User: The target is a short chain dehydrogenase-like proteobacteria domain-containing protein from Sphingomonas.

Target sequence: MVRLTLESDGDIVSLIRRAEAESIVVVVQASANALWTALARAAIPPLAIERAPDCRVNAVFAEEGAREDDVDAAAVFLDHARSTTGQIIDVRPPGLG

Starting binder: NSDNYRVTLMPEDPKYKVDDPDALLLVEVVNLKTGGTMRLSGIDTLAAAEEIYRDKVSFFSQL

Predicted complex (target, then binder):
Amino acid sequence: MVRLTLESDGDIVSLIRRAEAESIVVVVQASANALWTALARAAIPPLAIERAPDCRVNAVFAEEGAREDDVDAAAVFLDHARSTTGQIIDVRPPGLG
Amino acid sequence: NSDNYRVTLMPEDPKYKVDDPDALLLVEVVNLKTGGTMRLSGIDTLAAAEEIYRDKVSFFSQL
Repeated sequence: MVRLTLESDGDIVSLIRRAEAESIVVVVQASANALWTALARAAIPPLAIERAPDCRVNAVFAEEGAREDDVDAAAVFLDHARSTTGQIIDVRPPGLG
Repeated sequence: NSDNYRVTLMPEDPKYKVDDPDALLLVEVVNLKTGGTMRLSGIDTLAAAEEIYRDKVSFFSQL
């Protein structure tokens, strides 16, 4: 498994295409740029199709304030879920009822 | 479900029923110790959502 971190304004396509693994999990950090975030999210299913079946591609989108432990648990789940590709988990911070 | 995590299958838009063919579904995991949440959304069939639900219950019950 390769876990990659994508910062705001990063190029998600280049990041994923360069990686060599049987399982890629991209952790996408919170960004104020809504268009960039939407484009990054939209790129995950097509990149998963491109890399299938030999490499699974999934992503974790961390909202502002999300706990690192919850982000880590989401990433570990996506890596261990061997039937999972092209999926996105959104991780939210605690306590906003 | 476990003592530390709760896994729930629900429609993204609460006005829809879970078995409505027009409803998109989500699977949510709540960390019961912290209150943090993880959501996998955009699921377009109940069968797919149920499979994801079972996988998450299995995974998080081991934690």

Model: All structures and effects on binding here come from a structure prediction model, so they are presumably reasonable estimates, but none is measured.

User: What does the binder substitution Y53H do in the first trial?

Model: The modelled interaction gets stronger, and Y53H enters the baseline. Position 53 lies in the binder's helix, where neither tyrosine nor histidine keeps a consistent contact with the target. Elsewhere, binder M38 gains a contact with target V91, so the benefit may be indirect, through a small shift in fit.

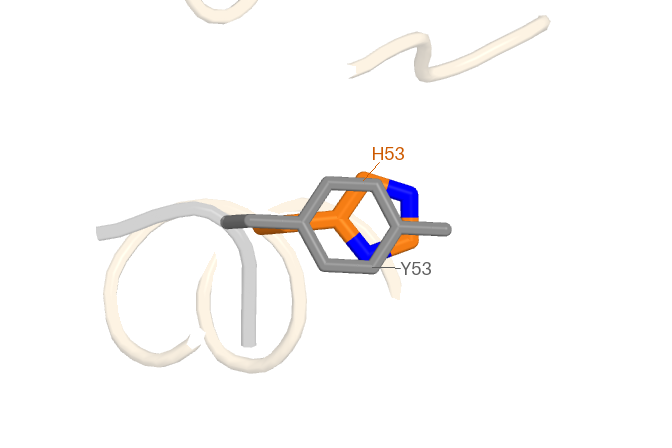
Binder substitution Y53H, with no target residue near enough to draw; close-ups show the old side chain in gray, the new one in orange and target residues in blue. These views use one predicted model apiece and draw its polar contacts as dashes; the description keeps to bonds found in a majority of the models.

User: What about R39K, in the binder's third strand?

Model: It is predicted to impair binding. R39 makes a backbone-to-backbone hydrogen bond with target D90, while its positive side chain lies near the equally positive target R92. Lysine keeps the bond and no longer shows that close approach of like charges, so the contacts don't explain the loss.

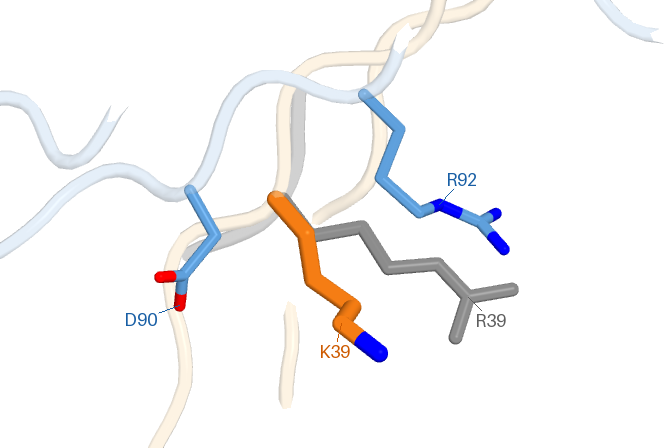
R39K with target D90 and R92.

User: And R39H/F60L?

Model: The predicted effect is strongly negative. H39 retains the backbone bond to target D90, but in the binder's helix, L60 loses the contact that F60 makes with target A73. Binder M38 also loses target V91. The smaller leucine may leave a hydrophobic patch uncovered, though either substitution could be responsible.

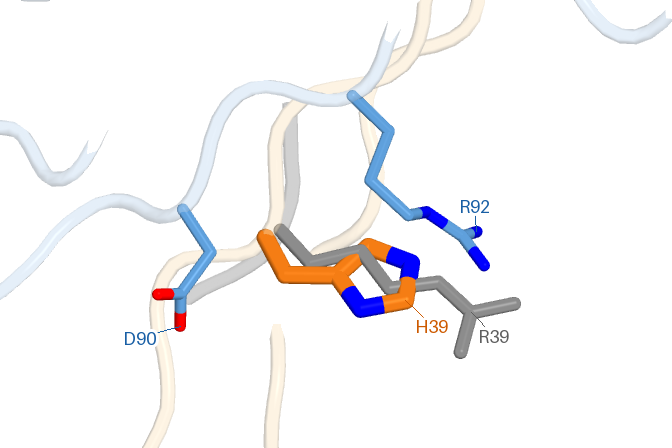
R39H with target D90 and R92.

User: How does G36S/R39Y fare?

Model: The modelled interaction gets much weaker, and the binder can no longer be placed reliably. In the baseline, G36 in the third strand brushes target D70, R92, P93 and P94. Glycine tolerates tight spaces and backbone angles that serine may not, but without a trustworthy structure its role can't be separated from the tyrosine's.

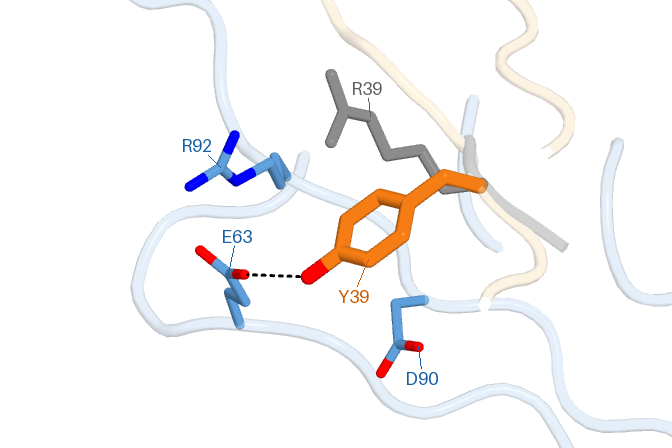
R39Y with target E63, D90 and R92.

User: What if R39E reverses the charge?

Model: That is predicted to impair binding. Glutamate keeps the backbone bond to target D90 and replaces the like-charge pairing with a salt bridge to target R92. This looks favorable in isolation, so the contacts leave the result unexplained. An added salt bridge does not guarantee a better design.

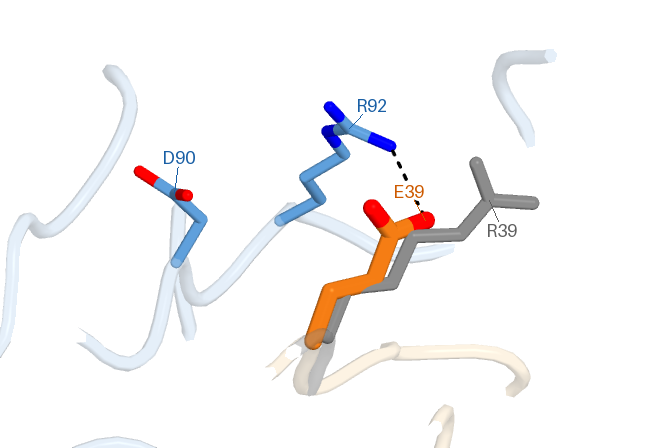
R39E with target D90 and R92.

User: What happens with M38I/R39A?

Model: The predicted effect is negative, by a large margin. Binder M38 nestles against D70 and A74 on a target helix and I89 and V91 on a target strand. Isoleucine loses I89, while A39 keeps the backbone bond to target D90. A shorter, branched side chain may bridge helix and strand less well, but removing the arginine could also contribute.

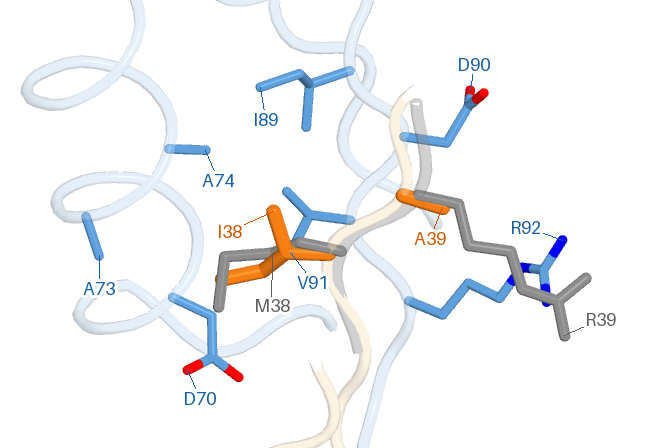
M38I/R39A with target D70, A74, I89, D90, V91 and R92.

User: And M38L on its own?

Model: The modelled interaction gets weaker. Leucine holds on to target D70, A74 and I89 but trades V91 for A73, and binder R39 comes to rest against target R92. Both side chains are hydrophobic, so shape probably matters: long, flexible methionine reaches I89 and V91 together, which neither branched replacement does.

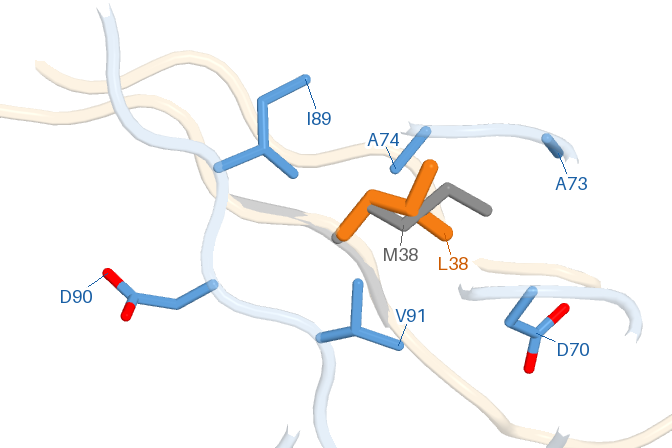
M38L with target D70, A73, A74, I89 and V91.

User: What does T34G/E51R do?

Model: It is predicted to improve binding, and both substitutions join Y53H in the baseline. In a binder loop, T34 lies against target R67, whereas G34 only grazes R67 and P94. In the helix, E51 has no lasting contact with the target, and R51 just reaches target S83. Glycine may ease the loop's turn, or arginine's reach may help, but these faint contacts don't establish which matters.

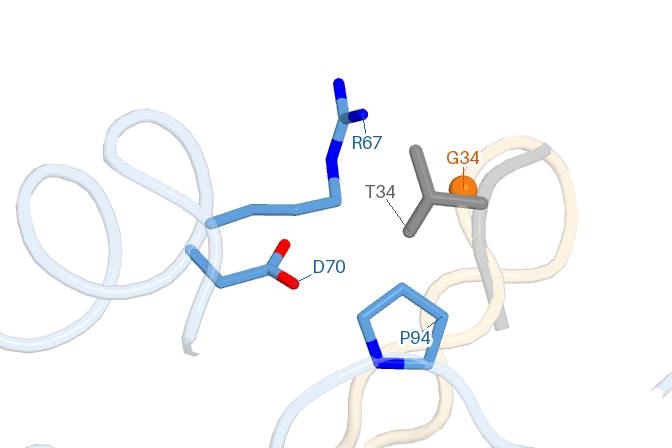
T34G with target R67, D70 and P94.

User: How about R51P?

Model: The modelled interaction gets far weaker, with no dependable placement of the binder. R51 makes only light contact with target S83, so the likelier cause is structural. Proline lacks a backbone amide hydrogen and may distort the helix that presents binder D55, K56, F59 and F60 to the target.

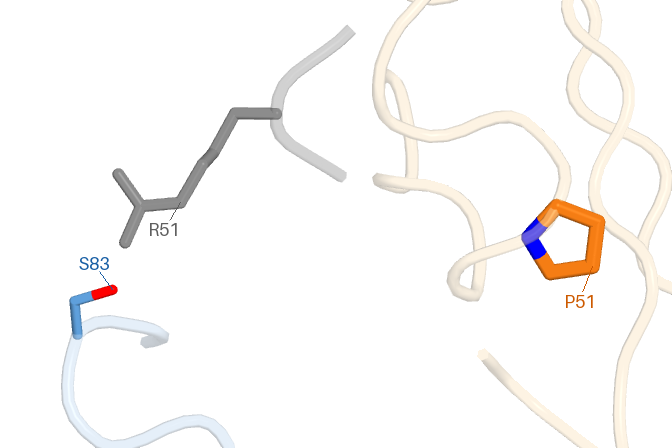
R51P laid onto the earlier design's pose, with target S83.

User: What is the outcome of R39W?

Model: A large negative effect is predicted. Tryptophan preserves the backbone bond to target D90 and adds packing against target D90 and R92. A bulky ring may sit poorly among these charged residues, but the contacts themselves show no clear cause.

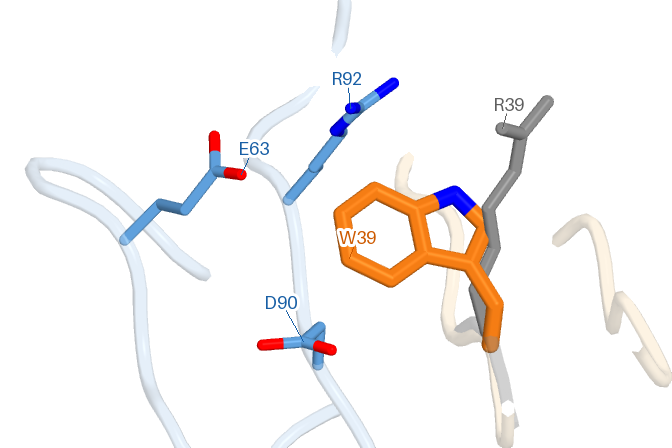
R39W with target E63, D90 and R92.

User: And K56M, in the binder's helix?

Model: The modelled interaction gets much stronger, and K56M is carried into the baseline. Both lysine and methionine lie against target F77, so what changes is the chemistry of the contact. Methionine offers similar reach without a charge that needs to stay solvated, which probably suits this aromatic surface better.

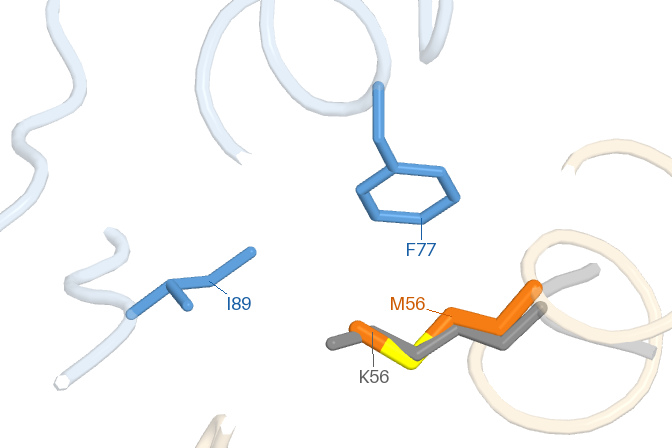
K56M with target F77 and I89.

User: What does M56S/F59Y give?

Model: The pair is predicted to impair binding. S56 still touches target F77, and Y59, like F59, meets target V76 and F77. Binder R39 gains packing against target R92, while binder R51 loses a hydrogen bond it makes to target S83 in the current baseline. Both substitutions bring hydroxyl groups to a hydrophobic patch, and serine covers less of it, which may explain the decline without singling out either.

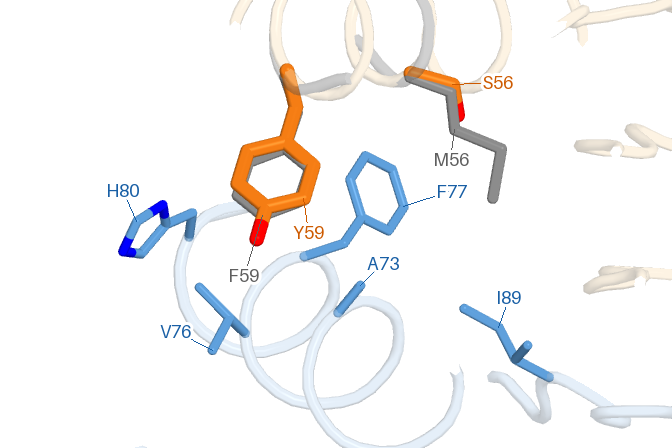
M56S/F59Y with target A73, V76, F77, H80 and I89.

User: What about L32K?

Model: The predicted effect is about neutral, so the baseline keeps L32. Neither residue at this binder loop position stays in touch with the target, which is presumably why a charge is tolerated.

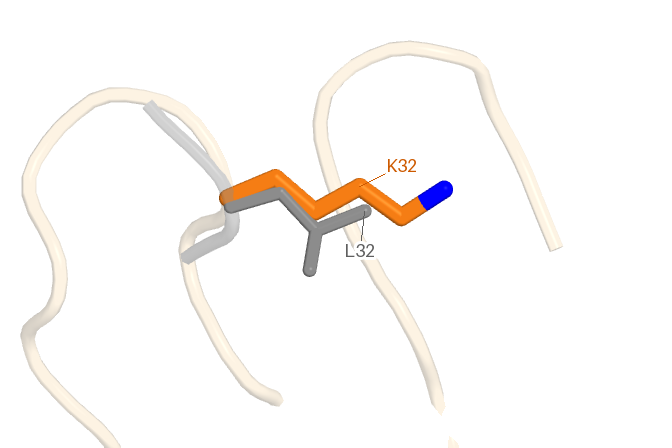
L32K, with no target residue near enough to draw.

User: What does R39E do on the current baseline?

Model: This time the modelled interaction is essentially unchanged, and R39 stays. The backbone bond to target D90 persists and the like-charge pairing disappears, but no salt bridge to target R92 forms. The contacts don't explain why the earlier penalty is gone. A substitution's effect can depend on the rest of the design.

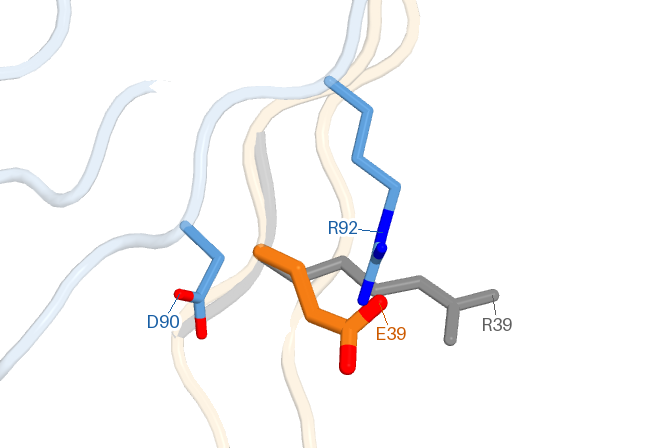
R39E on the updated baseline, with target D90 and R92.

User: How does T37D/M38K turn out?

Model: It is predicted to impair binding severely. D37, in the third strand, keeps the backbone hydrogen bond that T37 makes with target R92. K38 touches target D70 and forms a salt bridge with it, but gives up target A74, I89 and V91. Binder N31 also loses its hydrogen bond to D70. New contacts from the binder's G36 backbone to D70 and from binder M56 to I89 don't compensate. The lost hydrophobic packing is a plausible cause, though D37 may share responsibility.

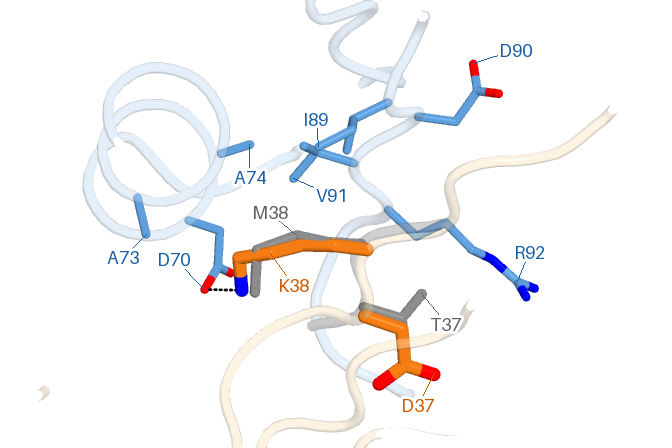
T37D/M38K with target D70, A74, I89, V91 and R92.

User: And D55E?

Model: Predicted binding stays about level, so D55 remains in the baseline. The longer glutamate keeps this helix position against target F77 and adds a hydrogen bond to target S83, while binder M56 gains target I89. The new bond may be worth little because water can satisfy the same polar groups.

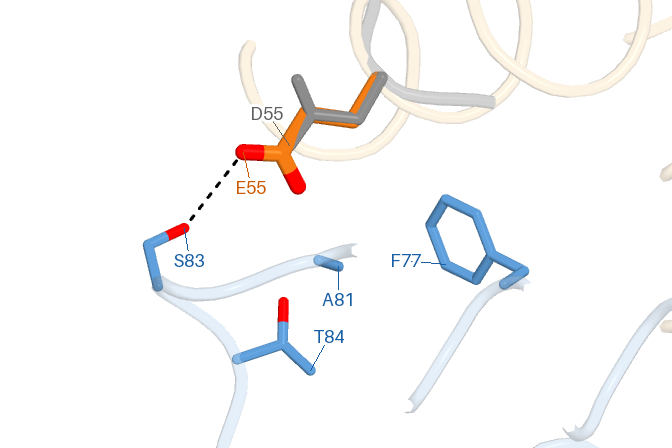
D55E with target F77, A81, S83 and T84.

User: What happens with N31L/T37G?

Model: The modelled interaction weakens sharply. In the binder's second strand, leucine replaces N31's hydrogen bond to target D70 with simple packing. G37 retains the backbone bond to target R92, but binder M38 loses D70. The design gains a salt bridge from binder E28 to R92, a backbone bond from binder G35 to target G95, and a contact from binder F59 to target A73, all without rescuing it. Depriving D70 of a polar partner could be costly, as could loosening the strand with glycine.

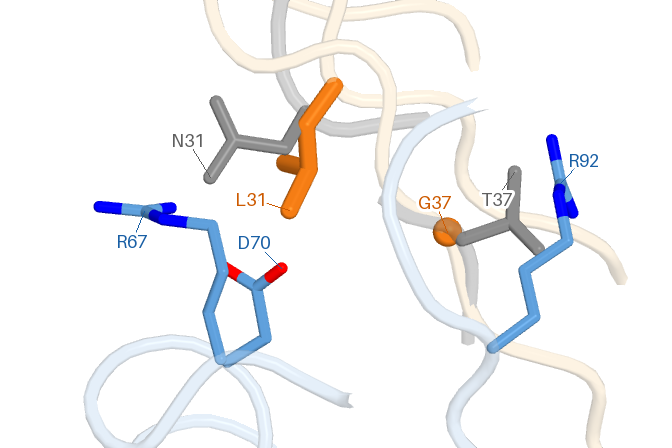
N31L/T37G with target R67, D70 and R92.

User: What about R51F/L63M?

Model: The predicted effect is negligible, and neither is adopted. F51 leans against target S83 in place of arginine's hydrogen bond. At the binder's tail, M63 settles against target A73, which L63 only skims. The bond to S83 therefore seems dispensable, unless the two effects cancel.

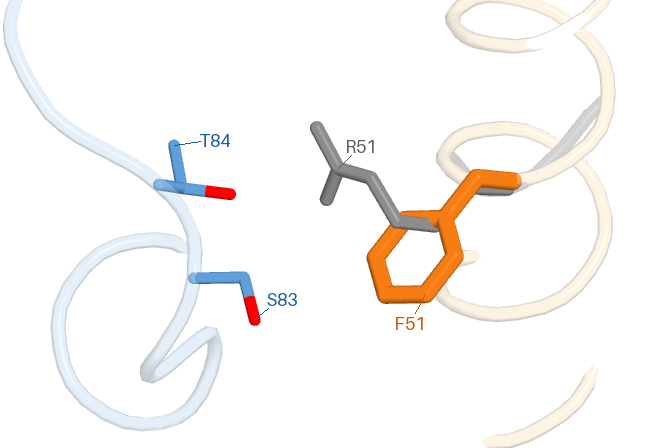
R51F with target S83 and T84.

User: Which design comes out best overall?

Model: The baseline carrying T34G/E51R/Y53H/K56M. Its modelled interaction is much stronger than that of the starting binder, and its interface is predicted with confidence.

Final binder: NSDNYRVTLMPEDPKYKVDDPDALLLVEVVNLKGGGTMRLSGIDTLAAAERIHRDMVSFFSQL

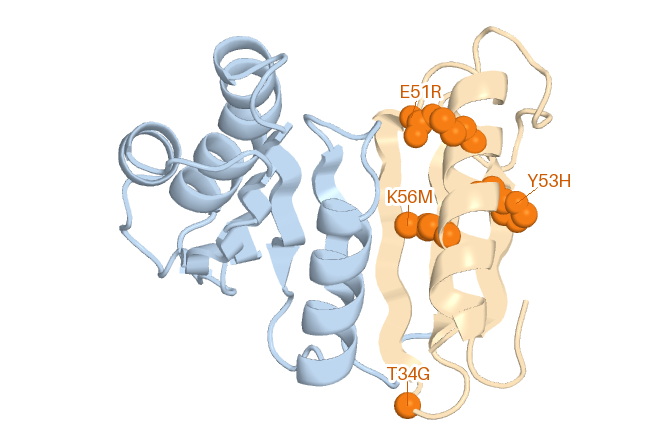
The whole final complex, with the target in pale blue, the binder in pale orange and the side chains that differ from the start as orange spheres.

User: What does this target want from a binder?

Model: The predictions favor a binder strand that pairs with the target's strand, through backbone bonds from binder T37 to target R92 and binder R39 to target D90. Beside these, flexible, hydrophobic M38 spans target D70, A74, I89 and V91, and binder L40 covers target Q87 and I89. Binder N31 gives target D70 a polar partner. No tested replacement improves on arginine at binder position 39, despite the nearby positive charge.

On the binder's helix, the predictions favor hydrophobic side chains over target A73, V76 and F77, supplied by M56, F59 and F60, with methionine at 56 the clearest gain. Binder position 55 accepts either acidic residue, and H53 appears to help indirectly. G34 and R51 are favored as a pair.

They disfavor leucine at binder position 38, tryptophan or lysine at 39, and proline at 51. On the less certain evidence of paired substitutions, they also argue against isoleucine or lysine at 38, replacing N31 or G36, and making the helix's hydrophobic face smaller or more polar. Extra salt bridges and hydrogen bonds do not reliably improve predicted binding, and close-fitting hydrophobic side chains appear to count for more.